# Problems in Binder Design: A Ketosteroid Isomerase-like Protein

The target is a ketosteroid isomerase-like protein from Actinomycetes; the sequence shown may be one domain of it. The binder is a 94-residue minibinder.

Target sequence: MATDTQTSRTVAGEFLERLGRQDPGGIQEPFAEEIDWHVPGSDALAWTGRRTRREEVAPYFTTMWPHFAHGRSEVVLERVIVDGGDVMLLAVFTHTVVATGKEFTTPAAMHLVVEDGRIACTRTR

Starting binder, the first working design: GPSFEEKEDSLFALAQISVFGSYQYPFSVQIAVIAGWAEQGLTAEAARAYLQVIEELKEMVREEIEEFDTPELREILAELEELEREFEEIARSS

Structure prediction before any mutation:
């Protein structure tokens, strides 16, 4: 049956809490076994492209995060909008790049689709 | 007046529209990482290889602009053009 809004809020909260701890294995636990995860970009950058299995979630973070200074990233969560199985997370991320020492700030939107109490689809914009 | 559920649906749709086609986070991350490649003391050959990556990203951003032209996407394209100029200078200086 369709996922209710409270279930989706709970799953999104688990995802956000794990993301805040910067634990890739923990982050992938709320995901379904089969997923649709897409990040646009060049394949010269290891975290881009499409992922279809839960165990591919952790590599997205383990290949991307080493470029940023550990403990210096910030997330300001501006809004969570939930409608049934759909979650839209609106946030502002700040990262410090290890190679340059430079900080940058960018808005992000994440669309999560929750099915059977697990994240089945995500898009980051 | 509209129901609470109707207002929630409209807000969700507006959130999607406001971020639709921008791809700010993915491209900003890639630009920041690529800028770090310039700090490596590159050979001209390496700089030319990285210019191909920058061109791929510029084409992706141009395609997004064709679908939904925003100041944010234009800024991302301008940042890629600045990186391109930086790597071109490295390719010439060796």
């Amino acid at each position: 049956m369709a996922t209710d809004t409270q279930t989706s809020r709970t799953v999104a909260g688990e995802f956000l809490e794990r993301l805040g701890r910067q634990d890739p294995g923990g982050i992938q636990e709320p995901f379904a076994e089969e997923i649709d995860w897409h990040v646009p970009g060049s394949d010269a950058l290891a975290w881009t492209g499409r992922r279809t299995r839960r165990e591919e979630v952790a590599p997205y973070f383990t290949t991307m995060w080493p470029h940023f200074a550990h403990g210096r990233s910030e997330v300001v969560l501006e809004r969570v909008i939930v409608d049934g199985g759909d979650v839209m997370l609106l946030a502002v991320f700040t990262h410090t790049v290890v190679a340059t020492g430079k900080e940058f700030t960018t808005p992000a939107a994440m669309h999560l689709v929750v099915e059977d109490g697990r994240i089945a689809c995500t898009r980051t914009r | 007046g509209p129901s609470f559920e109707e207002k929630e649906d409209s807000l969700f749709a507006l959130a999607q529209i406001s971020v639709f086609g921008s791809y700010q986070y993915p491209f900003s991350v890639q630009i920041a990482v690529i800028a770090g490649w310039a700090e490596q003391g590159l050979t001209a050959e390496a700089a030319r290889a990285y210019l191909q990556v920058i061109e791929e990203l510029k084409e992706m951003v141009r395609e997004e602009i064709e679908e939904f032209d925003t100041p944010e996407l234009r800024e991302i394209l301008a940042e890629l053009e600045e990186l391109e100029r930086e790597f071109e200078e490295i390719a010439r200086s060796s």

Every structure and binding outcome below is computed; none has been measured in a laboratory.

## Variant 1

Binder residues P2 (N-terminal loop), A35 (helix 2) and E64 (helix 3) all become arginine: P2R, A35R, E64R. Is this variant predicted to bind the target more or less avidly than the working design?

Result: Less avidly, by prediction, so the working design stands. The contacts do not explain why. Positions 2 and 64 have no steady target contact before or after, and residue 35 only grazes target T100 in either form. Three added positive charges bring no new partner.

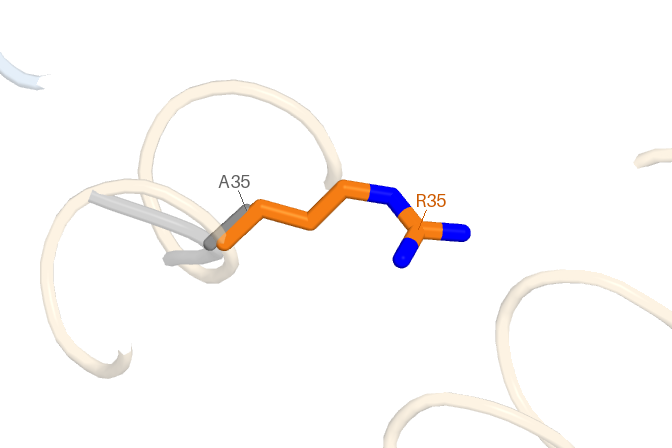
Close-up of A35R, with the old side chain gray and the new one orange; no target residue (these would be blue) is close enough to be drawn. In every panel, a dashed line is a polar contact in that particular model; the text goes by what most predictions agree on, which may be fewer bonds.

## Variant 2

Two replacements fall on helix 1, L11Q and Q16R, and one on helix 2, A32P. Do they compromise predicted binding relative to the working design?

Result: Yes, the prediction is worse, and none is kept. L11 loses its light touch on target R79 and I81, and residue 16 loses its contact with M88. P32 still meets F104 and adds V97. Proline fits poorly within a helix, which may offset that gain, but the three effects cannot be separated.

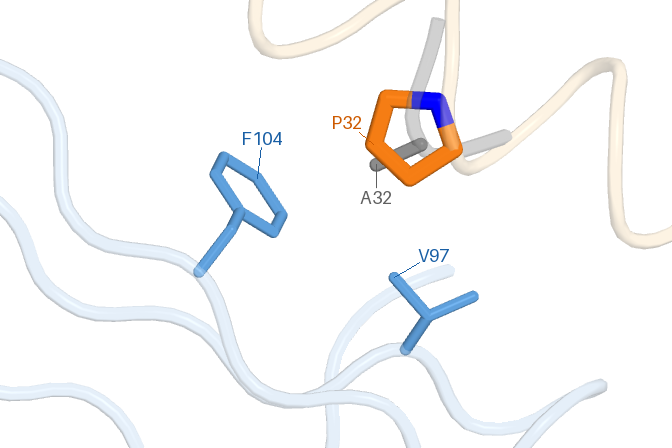
Close-up of A32P beside target residues V97 and F104.

## Variant 3

Helix 1 takes E8P, L11A and Q16F, while helix 2 takes E39K. Is the binder predicted to be improved?

Result: It appears not; the prediction is about the same, and the working design is unchanged. P8 gains contact with target D83, A11 still brushes I81, and F16 keeps M88. K39 rests against T100 just as E39 does, so the sign of the charge there probably matters little.

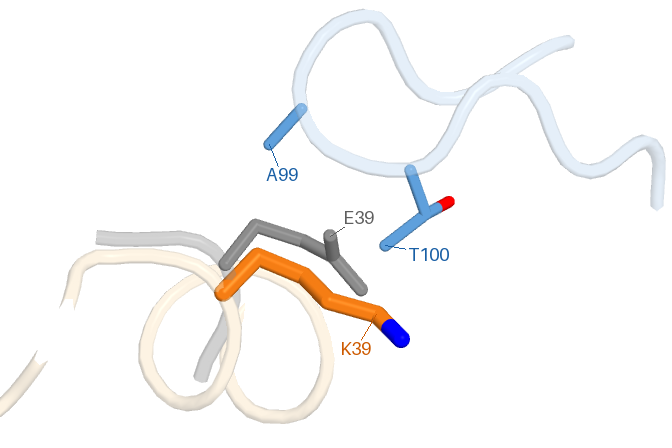
Close-up of E39K near target residues A99 and T100.

## Variant 4

Four replacements sit together on helix 2: Y25R, V29K, Q30Y and E39I. Should this variant be considered a predicted downgrade from the working design?

Result: Yes, a large one, and it is set aside. In the working design, Y25 packs against F93, H95, T106 and A108 and hydrogen-bonds to H95. V29 fills a pocket of W47, M64, F68 and F104, and the Q30 side chain bonds to the backbone of P40 and S42. With the replacements, the model finds no dependable binding arrangement. Positive charges at 25 and 29 probably suit these largely nonpolar surroundings badly.

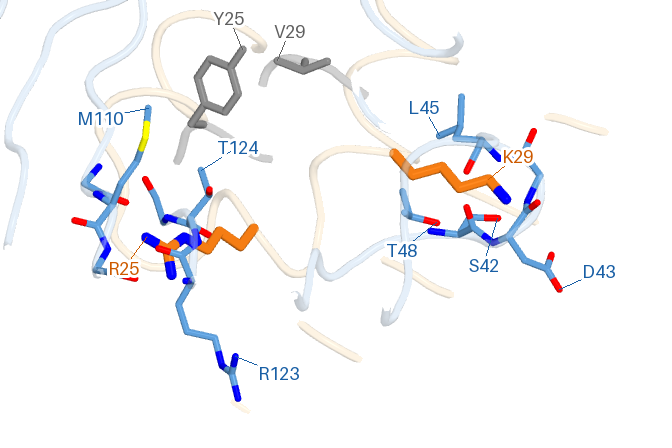
Close-up of Y25R and V29K, with the variant laid onto the earlier design's pose; target residues drawn include L45, T48, A109 and R125.

## Variant 5

The replacements are E8Q and F12W on helix 1, with V29A and G36A on helix 2. Is the interaction between binder and target predicted to weaken?

Result: Yes, it weakens, and the working design stays. W12 loses F12's contacts with I81, D86, V87 and M88. A29 only grazes W47, F68 and F104 and no longer reaches M64, plausibly because alanine is too small to fill the space valine occupies. Residue 8 touches nothing in either form, and A36 makes only glancing contacts.

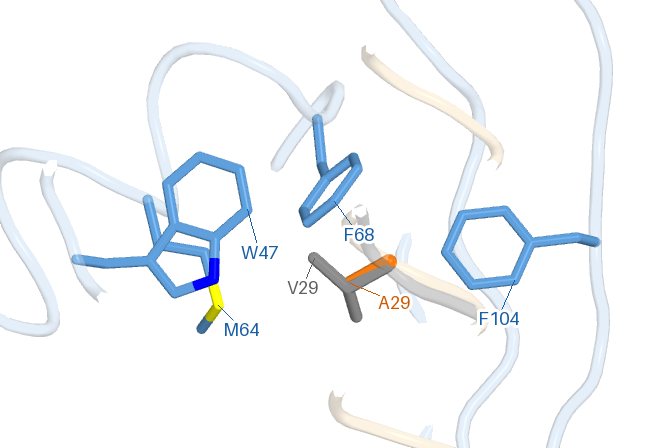
Close-up of V29A among target residues W47, M64, F68 and F104.

## Variant 6

F12I lies on helix 1, V19S in the loop that follows, and Y25F on helix 2. Is this variant predicted to bind more avidly than the working design, or less?

Result: Equally avidly, or nearly so, and nothing is carried forward. I12 and S19 lose their target contacts. F25 keeps F93, T106 and A108 and gains T124, but gives up H95 and the hydrogen bond to it. The retained aromatic ring may be what makes this replacement tolerable.

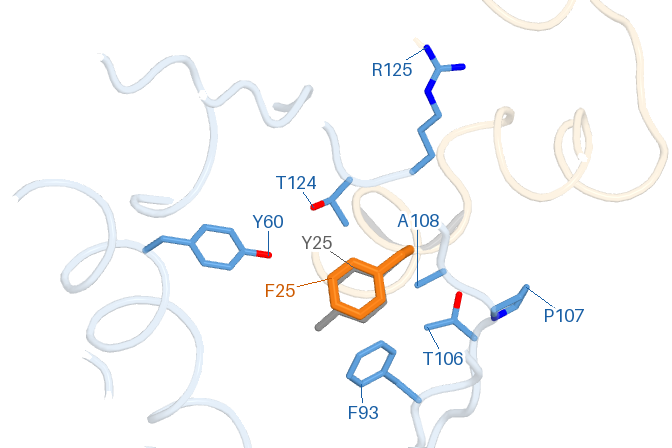
Close-up of Y25F with target residues including F93, T106, A108 and T124.

## Variant 7

F12G removes a side chain from helix 1, while V29Y and G36I enlarge two on helix 2. Does the trio compromise predicted binding?

Result: Yes, severely, and the working design is retained. The model no longer places the binder with confidence, so no new contacts can be read. Tyrosine is much larger than valine and may overfill the space between W47, M64, F68 and F104, though G12 and I36 could share the blame.

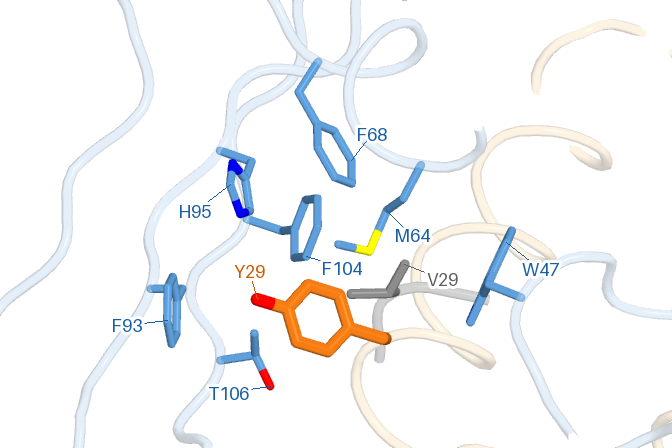
Close-up of V29Y near target residues W47, M64, F68 and F104.

## Variant 8

Helix 1 receives L11Y and F12M; helix 2 receives A32L. Is the binder predicted to be improved by these replacements?

Result: It appears not; predicted binding worsens, and the working design holds. Y11 and M12 have no steady target contact. L32 reaches V97 as well as F104, yet nearby S28 loses its packing and hydrogen bond to T106. Leucine's extra bulk may disturb that neighbor.

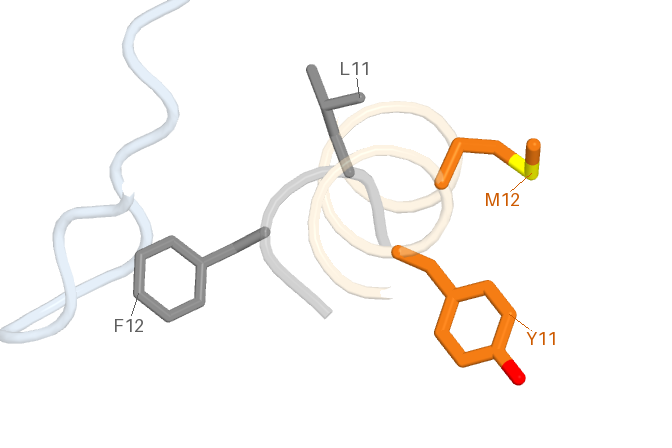
Close-up of L11Y and F12M, with the old binder laid onto the new pose; no target residue is close enough to be drawn.

## Variant 9

All four replacements are on helix 2: Q24L, S28H, Q30E and V33T. Would this variant count as a predicted downgrade?

Result: Yes, a steep one, and it is dropped. The working design's contacts here run from Q24 on P107 and S28 on F104 and T106 to Q30 at the 40–48 loop and V33 on W47 and H67. None can be traced in the variant, whose placement is uncertain. One likely cost is V33T, which puts a polar group where a nonpolar one met W47.

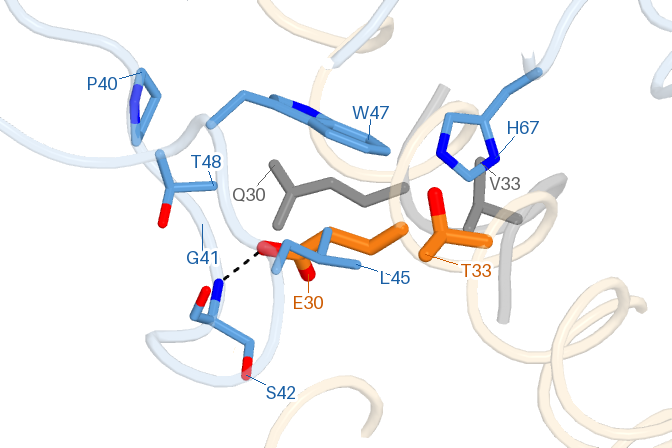
Close-up of Q30E and V33T near target residues including P40, S42, L45, W47 and H67.

## Variant 10

D9H is on helix 1; Y25H and V33P are on helix 2. Is the interaction with the target predicted to weaken?

Result: Yes, greatly, so the working design remains. D9 has no steady target contact to lose, but Y25 and V33 both do, and the model cannot settle on a pose without them. Histidine has a smaller ring than tyrosine, and proline tends to disrupt helices; either could contribute.

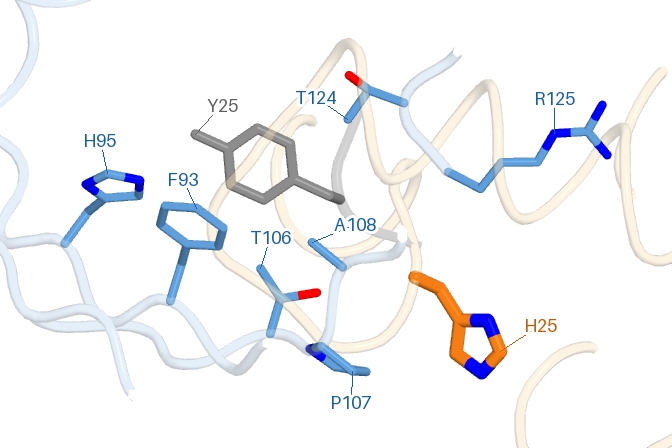
Close-up of Y25H, with the variant laid onto the earlier design's pose; target residues drawn include F93, H95, T106 and A108.

## Variant 11

Three helix 2 positions change: Y25L, V29Q and Q30K. Is the variant predicted to bind more or less avidly than the working design?

Result: Far less avidly, by prediction, and nothing is kept. Again no trustworthy pose emerges. L25 lacks the aromatic ring that meets F93 and H95, while Q29 brings polarity to a mostly nonpolar pocket. Both plausibly hurt, and K30 cannot be excluded.

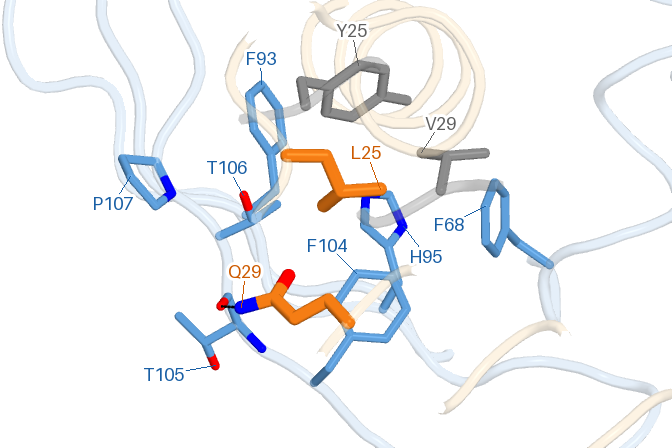
Close-up of Y25L and V29Q near target residues including F68, F93, H95, F104 and T106.

## Variant 12

F12M is on helix 1, Q24A on helix 2 and L51A on helix 3. Do these replacements compromise predicted binding?

Result: No, the prediction improves, and all three enter the working design. M12 now packs on F104. A24 keeps P107 and adds a backbone hydrogen bond to T106. Elsewhere, E5 forms a salt bridge with K102, and the Q16 side chain bonds to the backbone of T105. Some contacts from P26, V53 and E56 disappear. The new polar contacts may outweigh them, but no single replacement can claim the gain; residue 51 touches nothing either way.

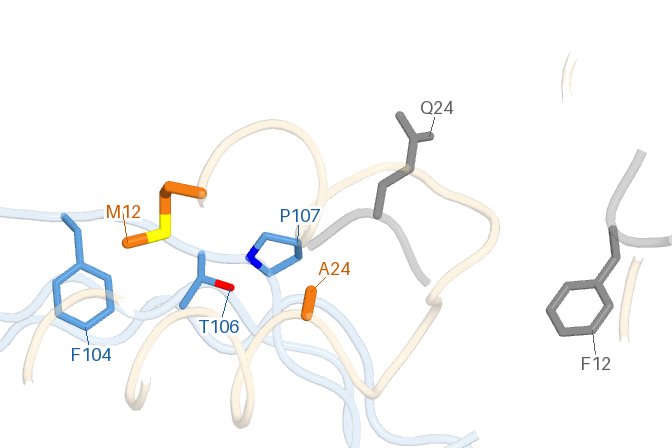
Close-up of F12M and Q24A, with the old binder laid onto the new pose, near target residues F104, T106 and P107.

## Variant 13

S28A and A35R are on helix 2, and E56A is on helix 3. Is the updated working design predicted to be improved?

Result: It appears not; binding is predicted to worsen, and the replacements are rejected. A28 still meets T106 but loses F104 and the hydrogen bond, as expected when a hydroxyl is removed. A56 loses G41. The binder also shifts, costing E5 its salt bridge and Q16 its contacts, so the blame cannot be assigned to one position.

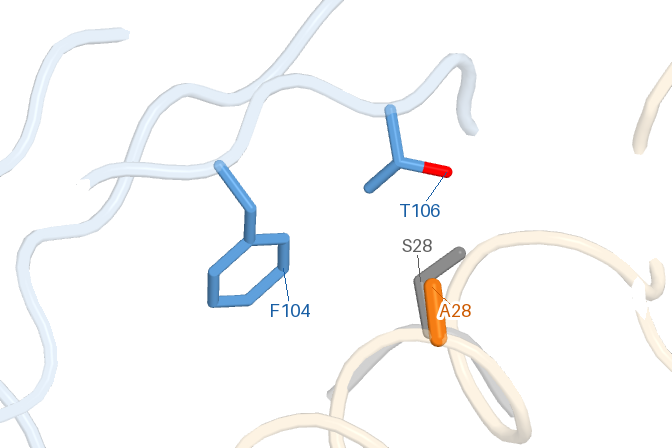
Close-up of S28A near target residues F104 and T106.

## Variant 14

Helix 2 takes Q30D, A32Y and A35Y; helix 3 takes Q52K. Should this be considered a predicted downgrade from the working design?

Result: Yes, a large one, and the working design stays put. D30 bonds to W47 but loses Q30's hydrogen bonds to the backbone of P40 and S42. K52 loses those to S42 and D43. Y32 and Y35 both reach K102, while the E5 salt bridge to that residue vanishes. The lost hydrogen bonds may outweigh the new packing.

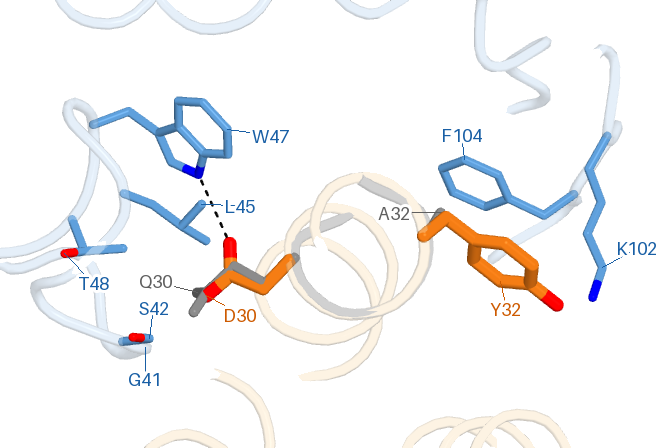
Close-up of Q30D and A32Y near target residues including S42, L45, W47, K102 and F104.

## Variant 15

A24R and E39D are on helix 2, and E56K is on helix 3. Is the interaction predicted to weaken?

Result: No, it is essentially unaffected, and the replacements are not adopted. R24 keeps the backbone hydrogen bond to T106 and the packing on P107. K56 stays against G41, and the shorter D39 merely grazes T100. The nearly unchanged contacts fit the neutral outcome.

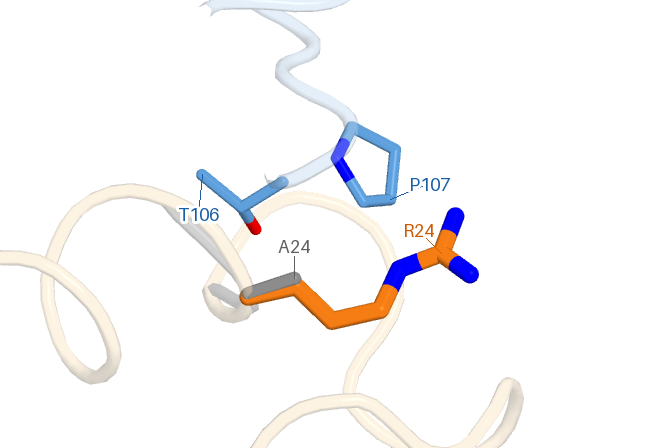
Close-up of A24R near target residues T106 and P107.

## Variant 16

E5A is on helix 1, W37L on helix 2, and E56A and L57M on helix 3. Is this variant predicted to bind more avidly than the working design, or less?

Result: More avidly, by prediction, and all four replacements are carried forward. The contacts explain this only partly. E5's salt bridge with K102 and W37's packing on A44 and L45 are gone. In exchange, A56 packs on P40, Q16 reaches P107, and the Q52 side chain bonds to the backbone of D43. Residue 57 has no steady contact before or after.

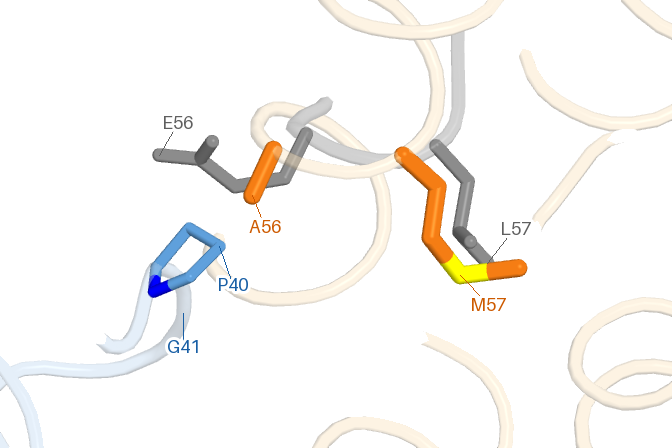
Close-up of E56A and L57M near target residues P40 and G41.

## Variant 17

Helix 2 takes A24L, S28K and Q30M. Do they compromise predicted binding?

Result: Yes, badly, and the working design is kept. K28 still packs on F104 and T106 but loses the hydrogen bond to T106. M30, which is nonpolar, loses those to P40 and S42. The binder shifts, and although L14 and I17 find new contacts, M12 and Q16 lose theirs. Loss of hydrogen bonding at 28 and 30 is a likely contributor.

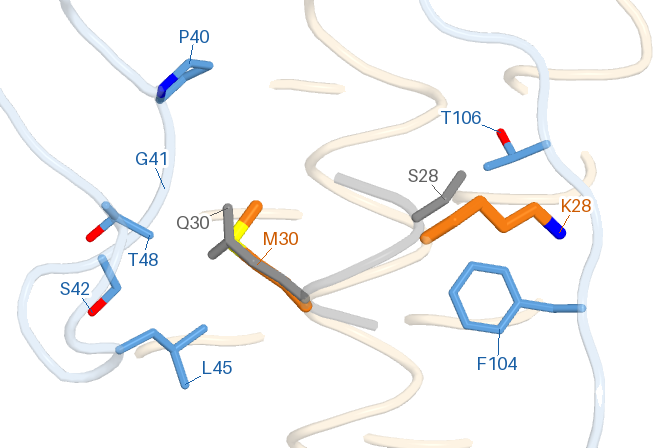
Close-up of S28K and Q30M near target residues including P40, S42, L45, F104 and T106.

## The final design

The best design overall is the one reached at variant 16, carrying F12M, Q24A, L51A, E5A, W37L, E56A and L57M. It is predicted to bind far better than the starting binder.

Final binder sequence: GPSFAEKEDSLMALAQISVFGSYAYPFSVQIAVIAGLAEQGLTAEAARAYAQVIEAMKEMVREEIEEFDTPELREILAELEELEREFEEIARSS

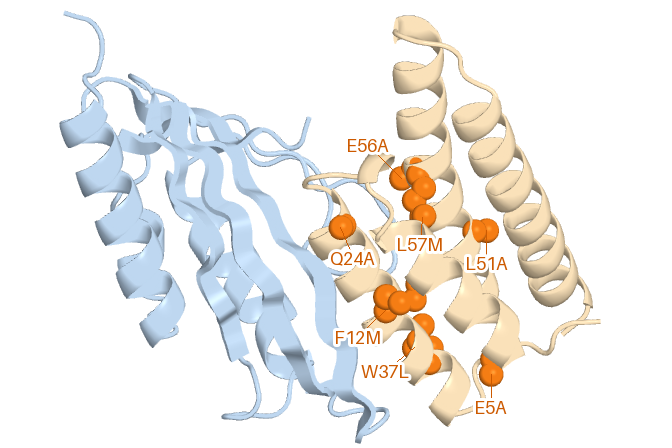
The whole final complex, with the target pale blue, the binder pale orange and the side chains that differ from the start shown as orange spheres.

## What this target wants from a binder

The predictions favor a binder whose helix 2 carries most of the interface. Position 25 wants a large aromatic side chain beside F93, T106 and A108: phenylalanine is tolerated in one combination, while arginine, histidine and leucine appear only in steep losses. Position 29 wants valine's modest nonpolar bulk among W47, M64, F68 and F104; smaller, larger, polar and charged replacements all sit in losing groups. Position 33, against W47 and H67, also seems best left as valine.

Two polar positions deserve equal care. S28 bonds to T106, and Q30 bonds to the backbone of P40 and S42. Every replacement tried at either accompanies a predicted loss, though never alone. Position 32 favors small alanine, since proline, leucine and tyrosine all gain contacts yet sit in losing variants.

The edges are more forgiving. Position 24 accepts alanine or arginine, but leucine appears only in large losses. Position 39 tolerates lysine or aspartate. Methionine at 12 and alanine at 56 each occur in both better and worse variants, so their value depends on context. What to avoid, above all, is charge in the nonpolar pocket, lost hydrogen bonds at 28 and 30, and the assumption that more contacts mean a better predicted binder.